# Reading a helical minibinder's interface on a DUF1499 domain, mutation by mutation

The target is a DUF1499 domain-containing protein from Gammaproteobacteria; the sequence may be one domain of a larger protein. The binder is an 81-residue helical minibinder. Everything here about structure and binding is computer prediction, not measurement.

Target sequence: MLCGGAAAGSLPDCPNTPNCVSSQASDPARMVDPLSGGDDQETALQRLQTLLNDLPRVEWQAVATSHGPVNKVEAQFRSRIFRFVDDVTFLIEENGTIQVRSASRIGYSDLGANRSRVDMLRQRLQDAPNQALK

Starting design: MEPTVEEMRLSLLRRIDQFLDKLEEFIDLLRNIRRGKLDPRASRKEIADRRQRLDNYIDQIIDMAKELRERIEEEEEEEQQ

Here is the predicted structure of the unmutated complex.
Amino acid sequence: MLCGGAAAGSLPDCPNTPNCVSSQASDPARMVDPLSGGDDQETALQRLQTLLNDLPRVEWQAVATSHGPVNKVEAQFRSRIFRFVDDVTFLIEENGTIQVRSASRIGYSDLGANRSRVDMLRQRLQDAPNQALK
Amino acid sequence: MEPTVEEMRLSLLRRIDQFLDKLEEFIDLLRNIRRGKLDPRASRKEIADRRQRLDNYIDQIIDMAKELRERIEEEEEEEQQ
Repeated sequence: MLCGGAAAGSLPDCPNTPNCVSSQASDPARMVDPLSGGDDQETALQRLQTLLNDLPRVEWQAVATSHGPVNKVEAQFRSRIFRFVDDVTFLIEENGTIQVRSASRIGYSDLGANRSRVDMLRQRLQDAPNQALK
Repeated sequence: MEPTVEEMRLSLLRRIDQFLDKLEEFIDLLRNIRRGKLDPRASRKEIADRRQRLDNYIDQIIDMAKELRERIEEEEEEEQQ
């Protein structure tokens, strides 16, 4: 019943530091709205991958499993000069909704970076065509 | 809870990175105008808004640097006591 970890279809909760936001955060101060990837899981995955490939200083990996479709993407966003890393995890639901967690690896305050990133990603997905991107 | 000197240093460095990213975006906008890709009259508000944002980052960096300096001085005084 209880998940043994975040990989079991839920996102880890945010720590108490002001450098994490999540669409599943228990603390309202860290809550963000989920993303809309489209009408189904496959479309949402393709649109997310296309978006991430168009962003600078981002690397991402789809989480491979031995069974079932890919529904998780892990991304690393790096800052330009000092190369701070913010880790972003996406869980793609069957209906195309994307749960998201964006968190800094080090430091205390992210100065709003993680929330701004999630807002930017949401806006980009809303602006893109609502069909699988090539 | 108060951030440590190291956490304050990291926050300052992150703000500097944010400033540089916004500066590059502003330079790209001006470059596009010079190349004729954008009408300068139609871009006037965006230019002003981006300049204001850059000015705000500069002020924040200065304030954060002053706060870090004060905190280091406080720790040096405590060590000597």

The site on the target combines a strand, F82 to D86 with S79 just before it, and a loop, I106 to L111, with R80, I81, S104 and A113 nearby. The starting binder lays helix 1 across it. Its E7 sits against the target's Y108, L10 and L13 cover F84, and L13 and I16 reach F82. Binder R14 pairs with target D86, D17 hydrogen-bonds around S79 to F82, L20 covers I81, and D21 forms salt bridges with target R57 and R80. This is the first working design.

## The start of helix 1 and the phenylalanine strand

The first candidate carries M1N and E7Q. Think of the pair as a neutral edit for predicted binding; the working design stays. Binder E7 packs against target Y108, and Q7 does the same. N1 adds a hydrogen bond from its own backbone to Y108, where M1 makes only slight contact. Q is close to E in size, which probably explains why the packing survives without the charge.

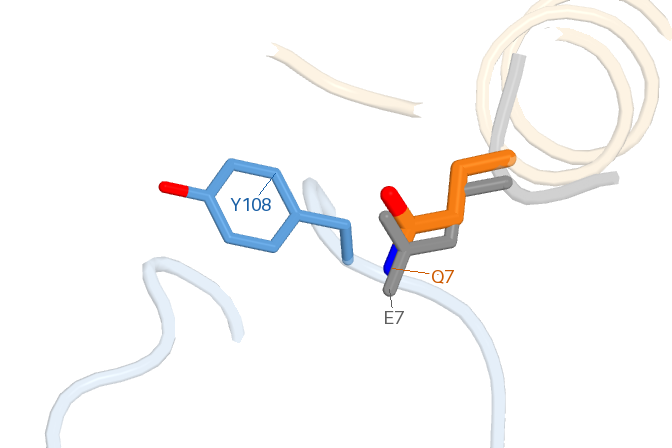
Close-up of E7Q beside target Y108, with the old side chain in gray, the new one in orange and the target in blue. Each close-up shows one of several predicted models, with close polar atoms joined by dashes; the text counts only contacts that most of the models share.

Next come L13V and D21W. As long as both are included, the binder is predicted to underperform the working design by a wide margin, so they are dropped. L13 packs on target F82 and F84, while D21 forms salt bridges with R57 and R80. The model finds no reliable placement for the mutant. A likely factor is that W21 has no negative charge to offer two arginines, but the pair can't be separated.

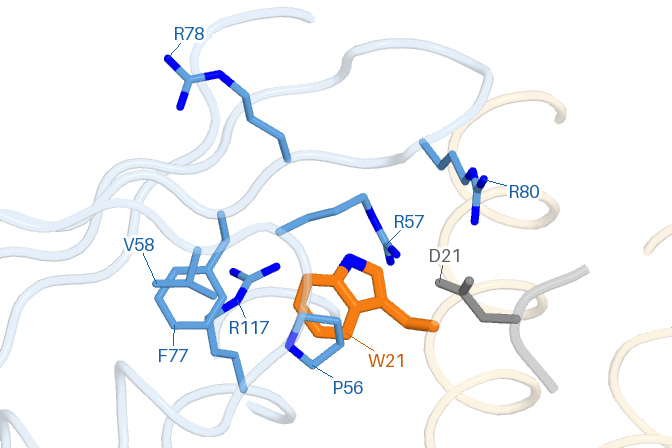
Close-up of D21W, with target residues including R57, F77, R78 and R80.

The next candidate has E7V and Q18L. Swapped into the working design, the two mutations impair predicted binding, and the design stays as it was. E7 packs on target Y108; Q18 only grazes D110, L111 and A113. The mutant's pose is too uncertain to give trustworthy contacts. V7 is shorter than E7, so it may cover Y108 less well, though Q18L could share the blame.

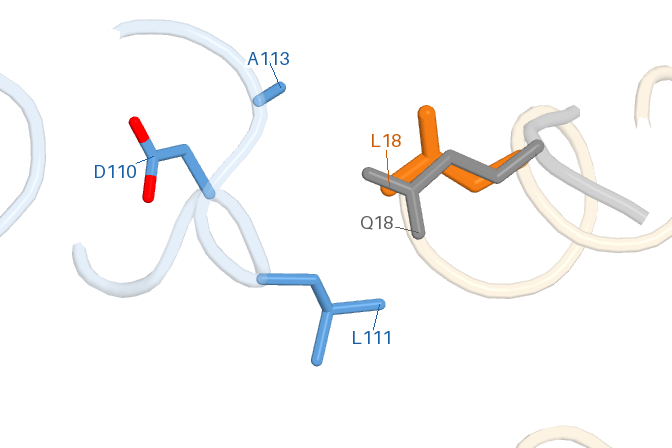
Close-up of Q18L near target D110, L111 and A113.

## From I81 to R80, with R14 in between

Now L20W, on helix 1, and M64V, on helix 2. In this model, the pair renders the binder no more or less sticky toward the target, and the working design is kept. L20 packs on target I81; W20 keeps that contact and spreads onto R80. M64 touches L111 lightly, and V64 has no lasting contact. The larger aromatic surface at 20 appears to fit, without a predicted gain.

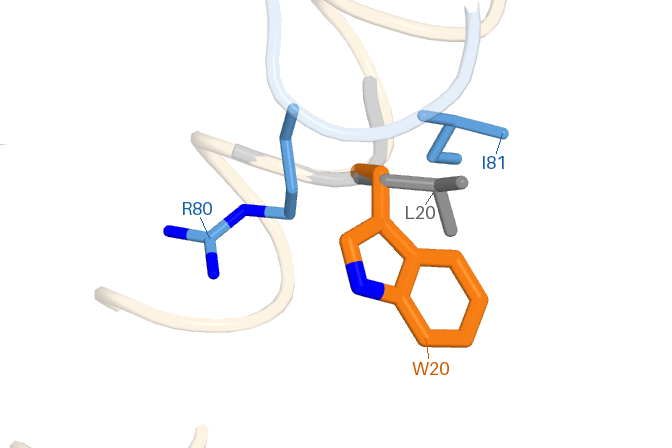
Close-up of L20W beside target R80 and I81.

Tried L13V with R14M; binding to the target drops, per model, and neither mutation is kept. L13 covers target F82 and F84. R14 packs on F84, D110 and L111, forms a salt bridge with D86 and hydrogen-bonds to S104. No dependable pose comes back for the mutant. M14 can't supply the positive charge that D86 pairs with, a plausible reason for the drop, though L13V changes at the same time.

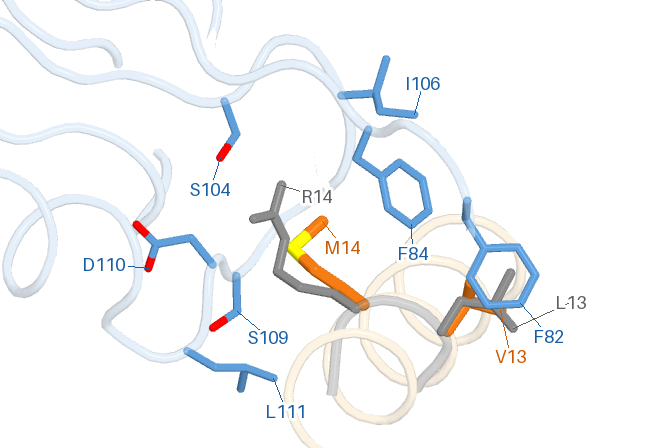
Close-up of L13V and R14M, with target residues including F82, F84, S104 and D110.

The next candidate pairs D21S with E25D. Think of it as a predicted upgrade to binding, a clear one, and both mutations carry forward into the new working design. D21's salt bridges with target R57 and R80 disappear. In their place, S21 packs on R80 and hydrogen-bonds to it through both side chain and backbone. E25 has no steady contact, but D25 forms a salt bridge with R80. Negative charge therefore still meets R80, now from position 25, which may be why giving up D21 is affordable.

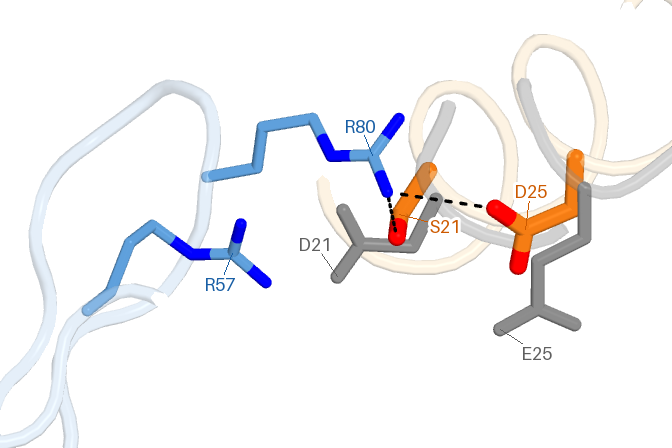
Close-up of D21S and E25D around target R57 and R80.

On that background come D17N and L20F. As long as they are included, the binder is predicted to fall far behind the working design, and they are discarded. D17 hydrogen-bonds to target S79 and to the backbone of R80, I81 and F82; L20 packs on I81. The mutant has no trustworthy pose. N17 lacks D17's negative charge, which may weaken that cluster of hydrogen bonds, but L20F may contribute as well.

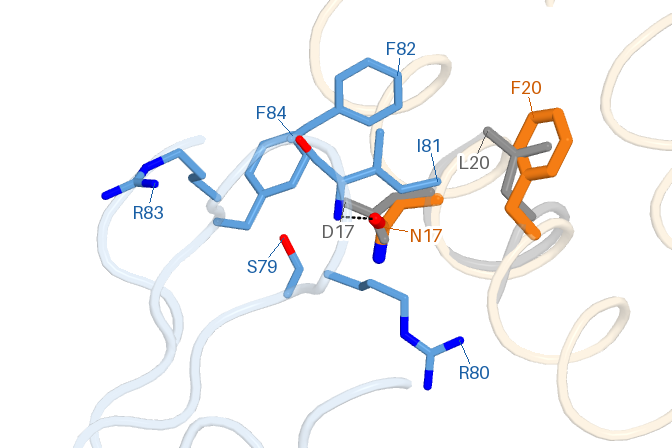
Close-up of D17N and L20F, with target residues including S79, R80, I81 and F82.

## Position 14, the L111 edge and position 21

E7Q returns, this time with R14G. Swapped into the working design, the pair impairs predicted binding, so the design is unchanged. Q7 still packs on target Y108. G14 has only slight contact with F84, losing the salt bridge to D86, the hydrogen bond to S104 and the packing on D110 and L111. Binder I16 also lets go of F82, while S11 gains a hydrogen bond to the backbone of Y108. Glycine has no side chain to do R14's work, the likeliest reading of the result.

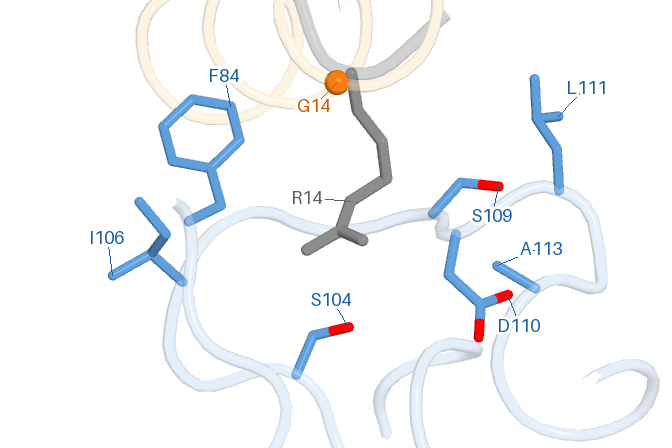
Close-up of R14G, with target residues including F84, S104, D110 and L111.

M1Q and R15K follow. In this model, they leave the binder about as sticky toward the target as before, and the working design stands. Residue 1 keeps its backbone hydrogen bond to target Y108, which needs no particular side chain. K15 packs on L111 as R15 does; both are long and positively charged, so the swap is probably a mild one.

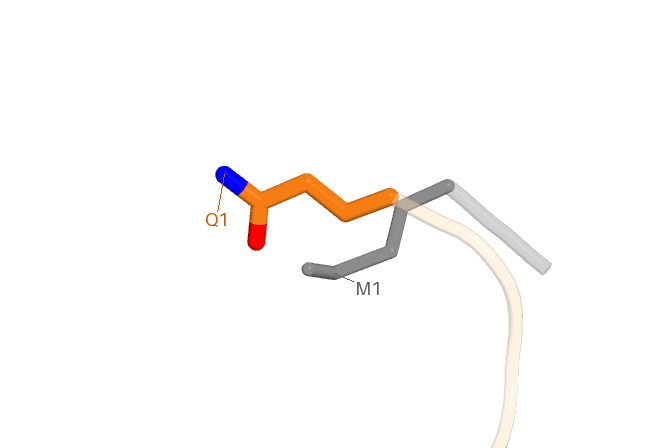
Close-up of M1Q, with no target residue close enough to be drawn.

Tried S21L with M64I; binding to the target drops, per model, and the pair is left out. S21 hydrogen-bonds to target R80 and packs on it, whereas L21 only skims R57 and R80. D25 loses its salt bridge with R80, though E24 picks one up. On helix 2, M64 packs on L111 and I64 makes weaker contact. L21 has no polar group for R80, which may matter most, but the M64 change can't be ruled out.

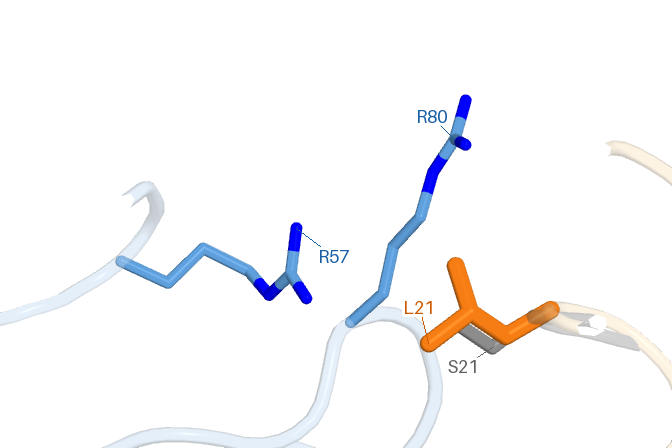
Close-up of S21L beside target R57 and R80.

The next candidate joins E7V to R14F. Think of it as a steep predicted downgrade to binding; the working design remains. E7 packs on target Y108, and R14 holds F84, D110 and L111 along with its polar contacts to D86 and S104. The mutant's placement is unreliable. F14 brings aromatic bulk but no positive charge for D86, a plausible cause, with E7V as a second suspect.

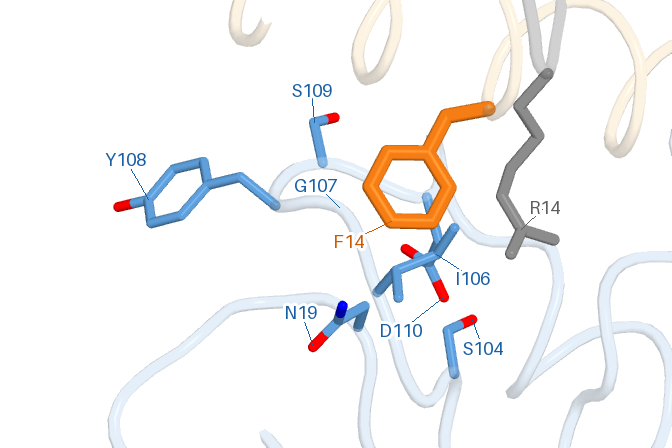
Close-up of R14F, with target residues including S104, I106, Y108 and D110.

Q18I and D25W come together. As long as they are present, the binder is predicted to underperform the working design badly, so they go no further. Q18 makes only light contact with target D110, L111 and A113, while D25 forms a salt bridge with R80. Again the model commits to no clear pose. W25 can't form that salt bridge, which probably hurts, though Q18I isn't cleared.

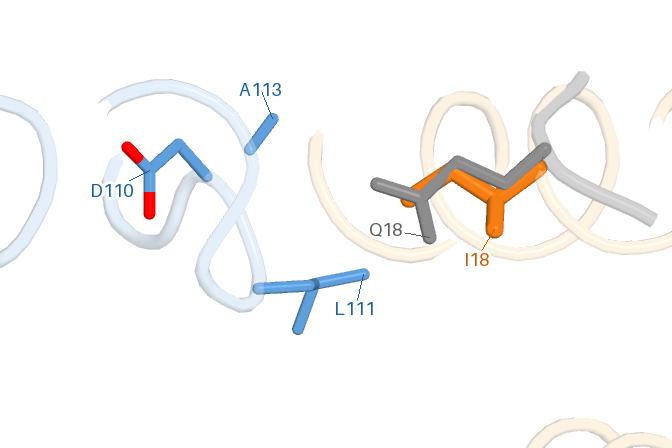
Close-up of Q18I near target D110, L111 and A113.

## Positions 11 and 24, then the periphery

S11D and E24I are next. Swapped into the working design, the two mutations boost predicted binding by a large margin, and both carry forward. S11 merely brushes the target's 108 to 111 loop; D11 packs on Y108 and S109, and its side chain hydrogen-bonds to their backbone. E24 scarcely meets R80, while I24 packs on it. There are costs: R14 loses its hydrogen bond to S104 and its packing on D110, and I16 loses F82. The new contacts at both ends of the helix seem to outweigh them, but how much each mutation contributes is unknown.

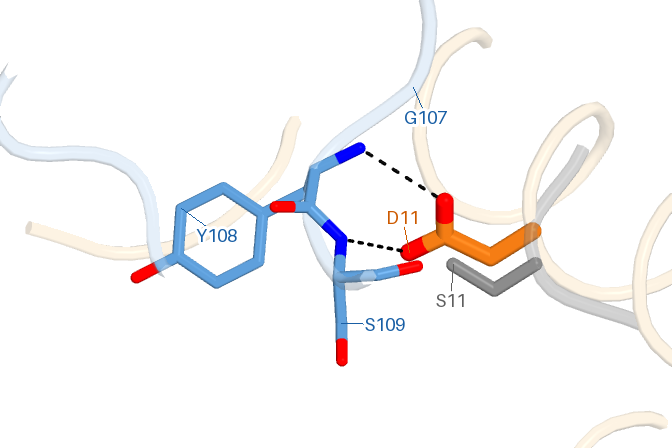
Close-up of S11D beside target G107, Y108 and S109.

D28E and I62P sit away from the interface. In this model, they make the binder neither more nor less sticky toward the target, and the working design is kept. Neither position has steady target contact before or after. L10 gains packing on target F84, with no visible benefit. E28 keeps D28's charge, so little change is expected there.

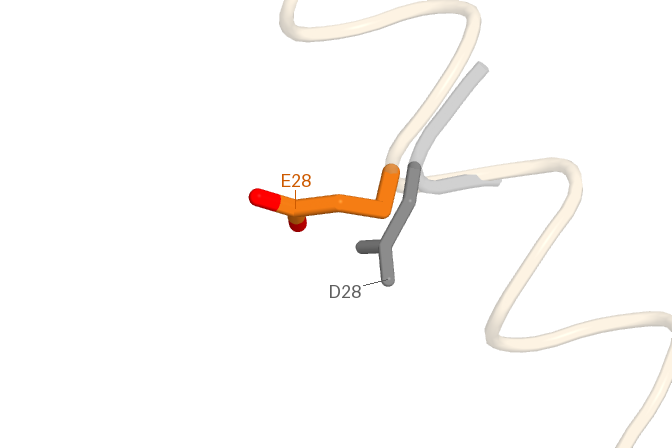
Close-up of D28E, with no target residue close enough to be drawn.

Tried Q18R with E46R; binding to the target holds steady, per model, and the working design doesn't change. R18 grazes target D110 and A113 just as Q18 does, and position 46 on helix 2 has no steady contact either way. With so little contact at stake, a flat result is unsurprising.

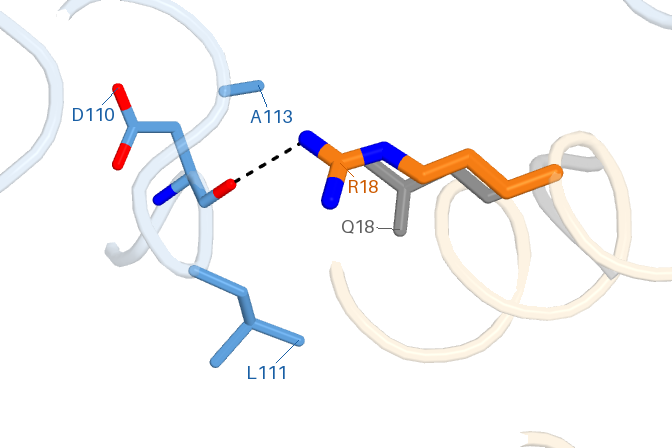
Close-up of Q18R near target D110, L111 and A113.

The last candidate carries R14K and Q18E. Think of it as a neutral edit for predicted binding; it isn't adopted. R14 packs on target F84 and forms a salt bridge with D86. K14 keeps F84, adds I106 and hydrogen-bonds to the backbone of I106, but the D86 salt bridge is gone. E18 only grazes A113. K14 is still long and positively charged, which may let it stand in for R14.

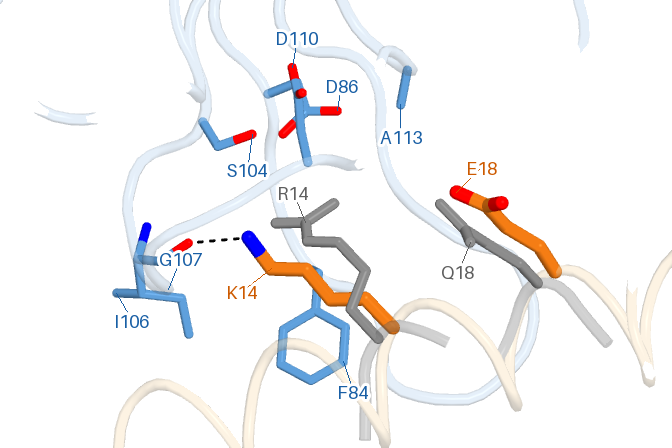
Close-up of R14K and Q18E, with target residues including F84, D86, I106 and A113.

## The final design and what this site wants

The best design overall is the start plus S11D, D21S, E24I and E25D, and it is predicted to bind far better than the start.

Final design: MEPTVEEMRLDLLRRIDQFLSKLIDFIDLLRNIRRGKLDPRASRKEIADRRQRLDNYIDQIIDMAKELRERIEEEEEEEQQ

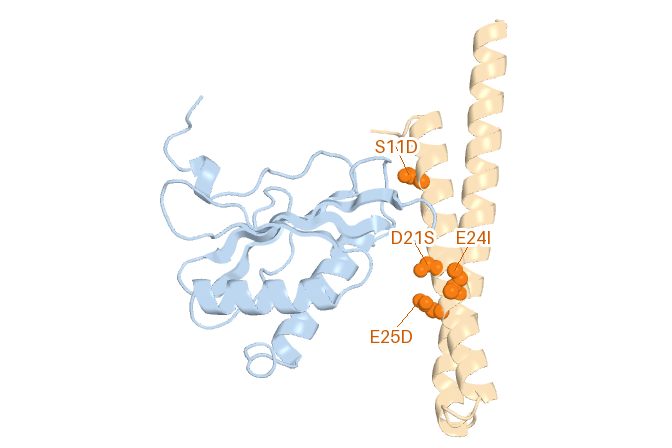
The whole final complex, with the target in pale blue, the binder in pale orange and the side chains that differ from the start as orange spheres.

The predictions favor a helix that matches each stretch of this target in kind. At the Y108 and S109 loop, they favor an acidic D11 that reaches the backbone, with E or Q at position 7; V7 appears only in losing pairs. Along F82 and F84, keep L13, since V13 also appears only in losing pairs.

Position 14 seems to want a long, positively charged side chain near D86 and F84: K is tolerated, while M, G and F all sit in losing pairs. D17 is best left alone given its hydrogen bonds from S79 to F82, though its only test also changed L20. Position 20 wants a nonpolar side chain over I81; W is tolerated, and F is unresolved.

R80 is best met by several residues together: a small polar S21, a nonpolar I24 and an acidic D25. Avoid L or W at 21 and W at 25, with the caution that each was tested alongside another change. Position 18 tolerates R and E, while L and I occur only in losing pairs, so polar is the safer choice. Positions 28, 46 and 62 make no steady contact, and changing them offers little predicted return.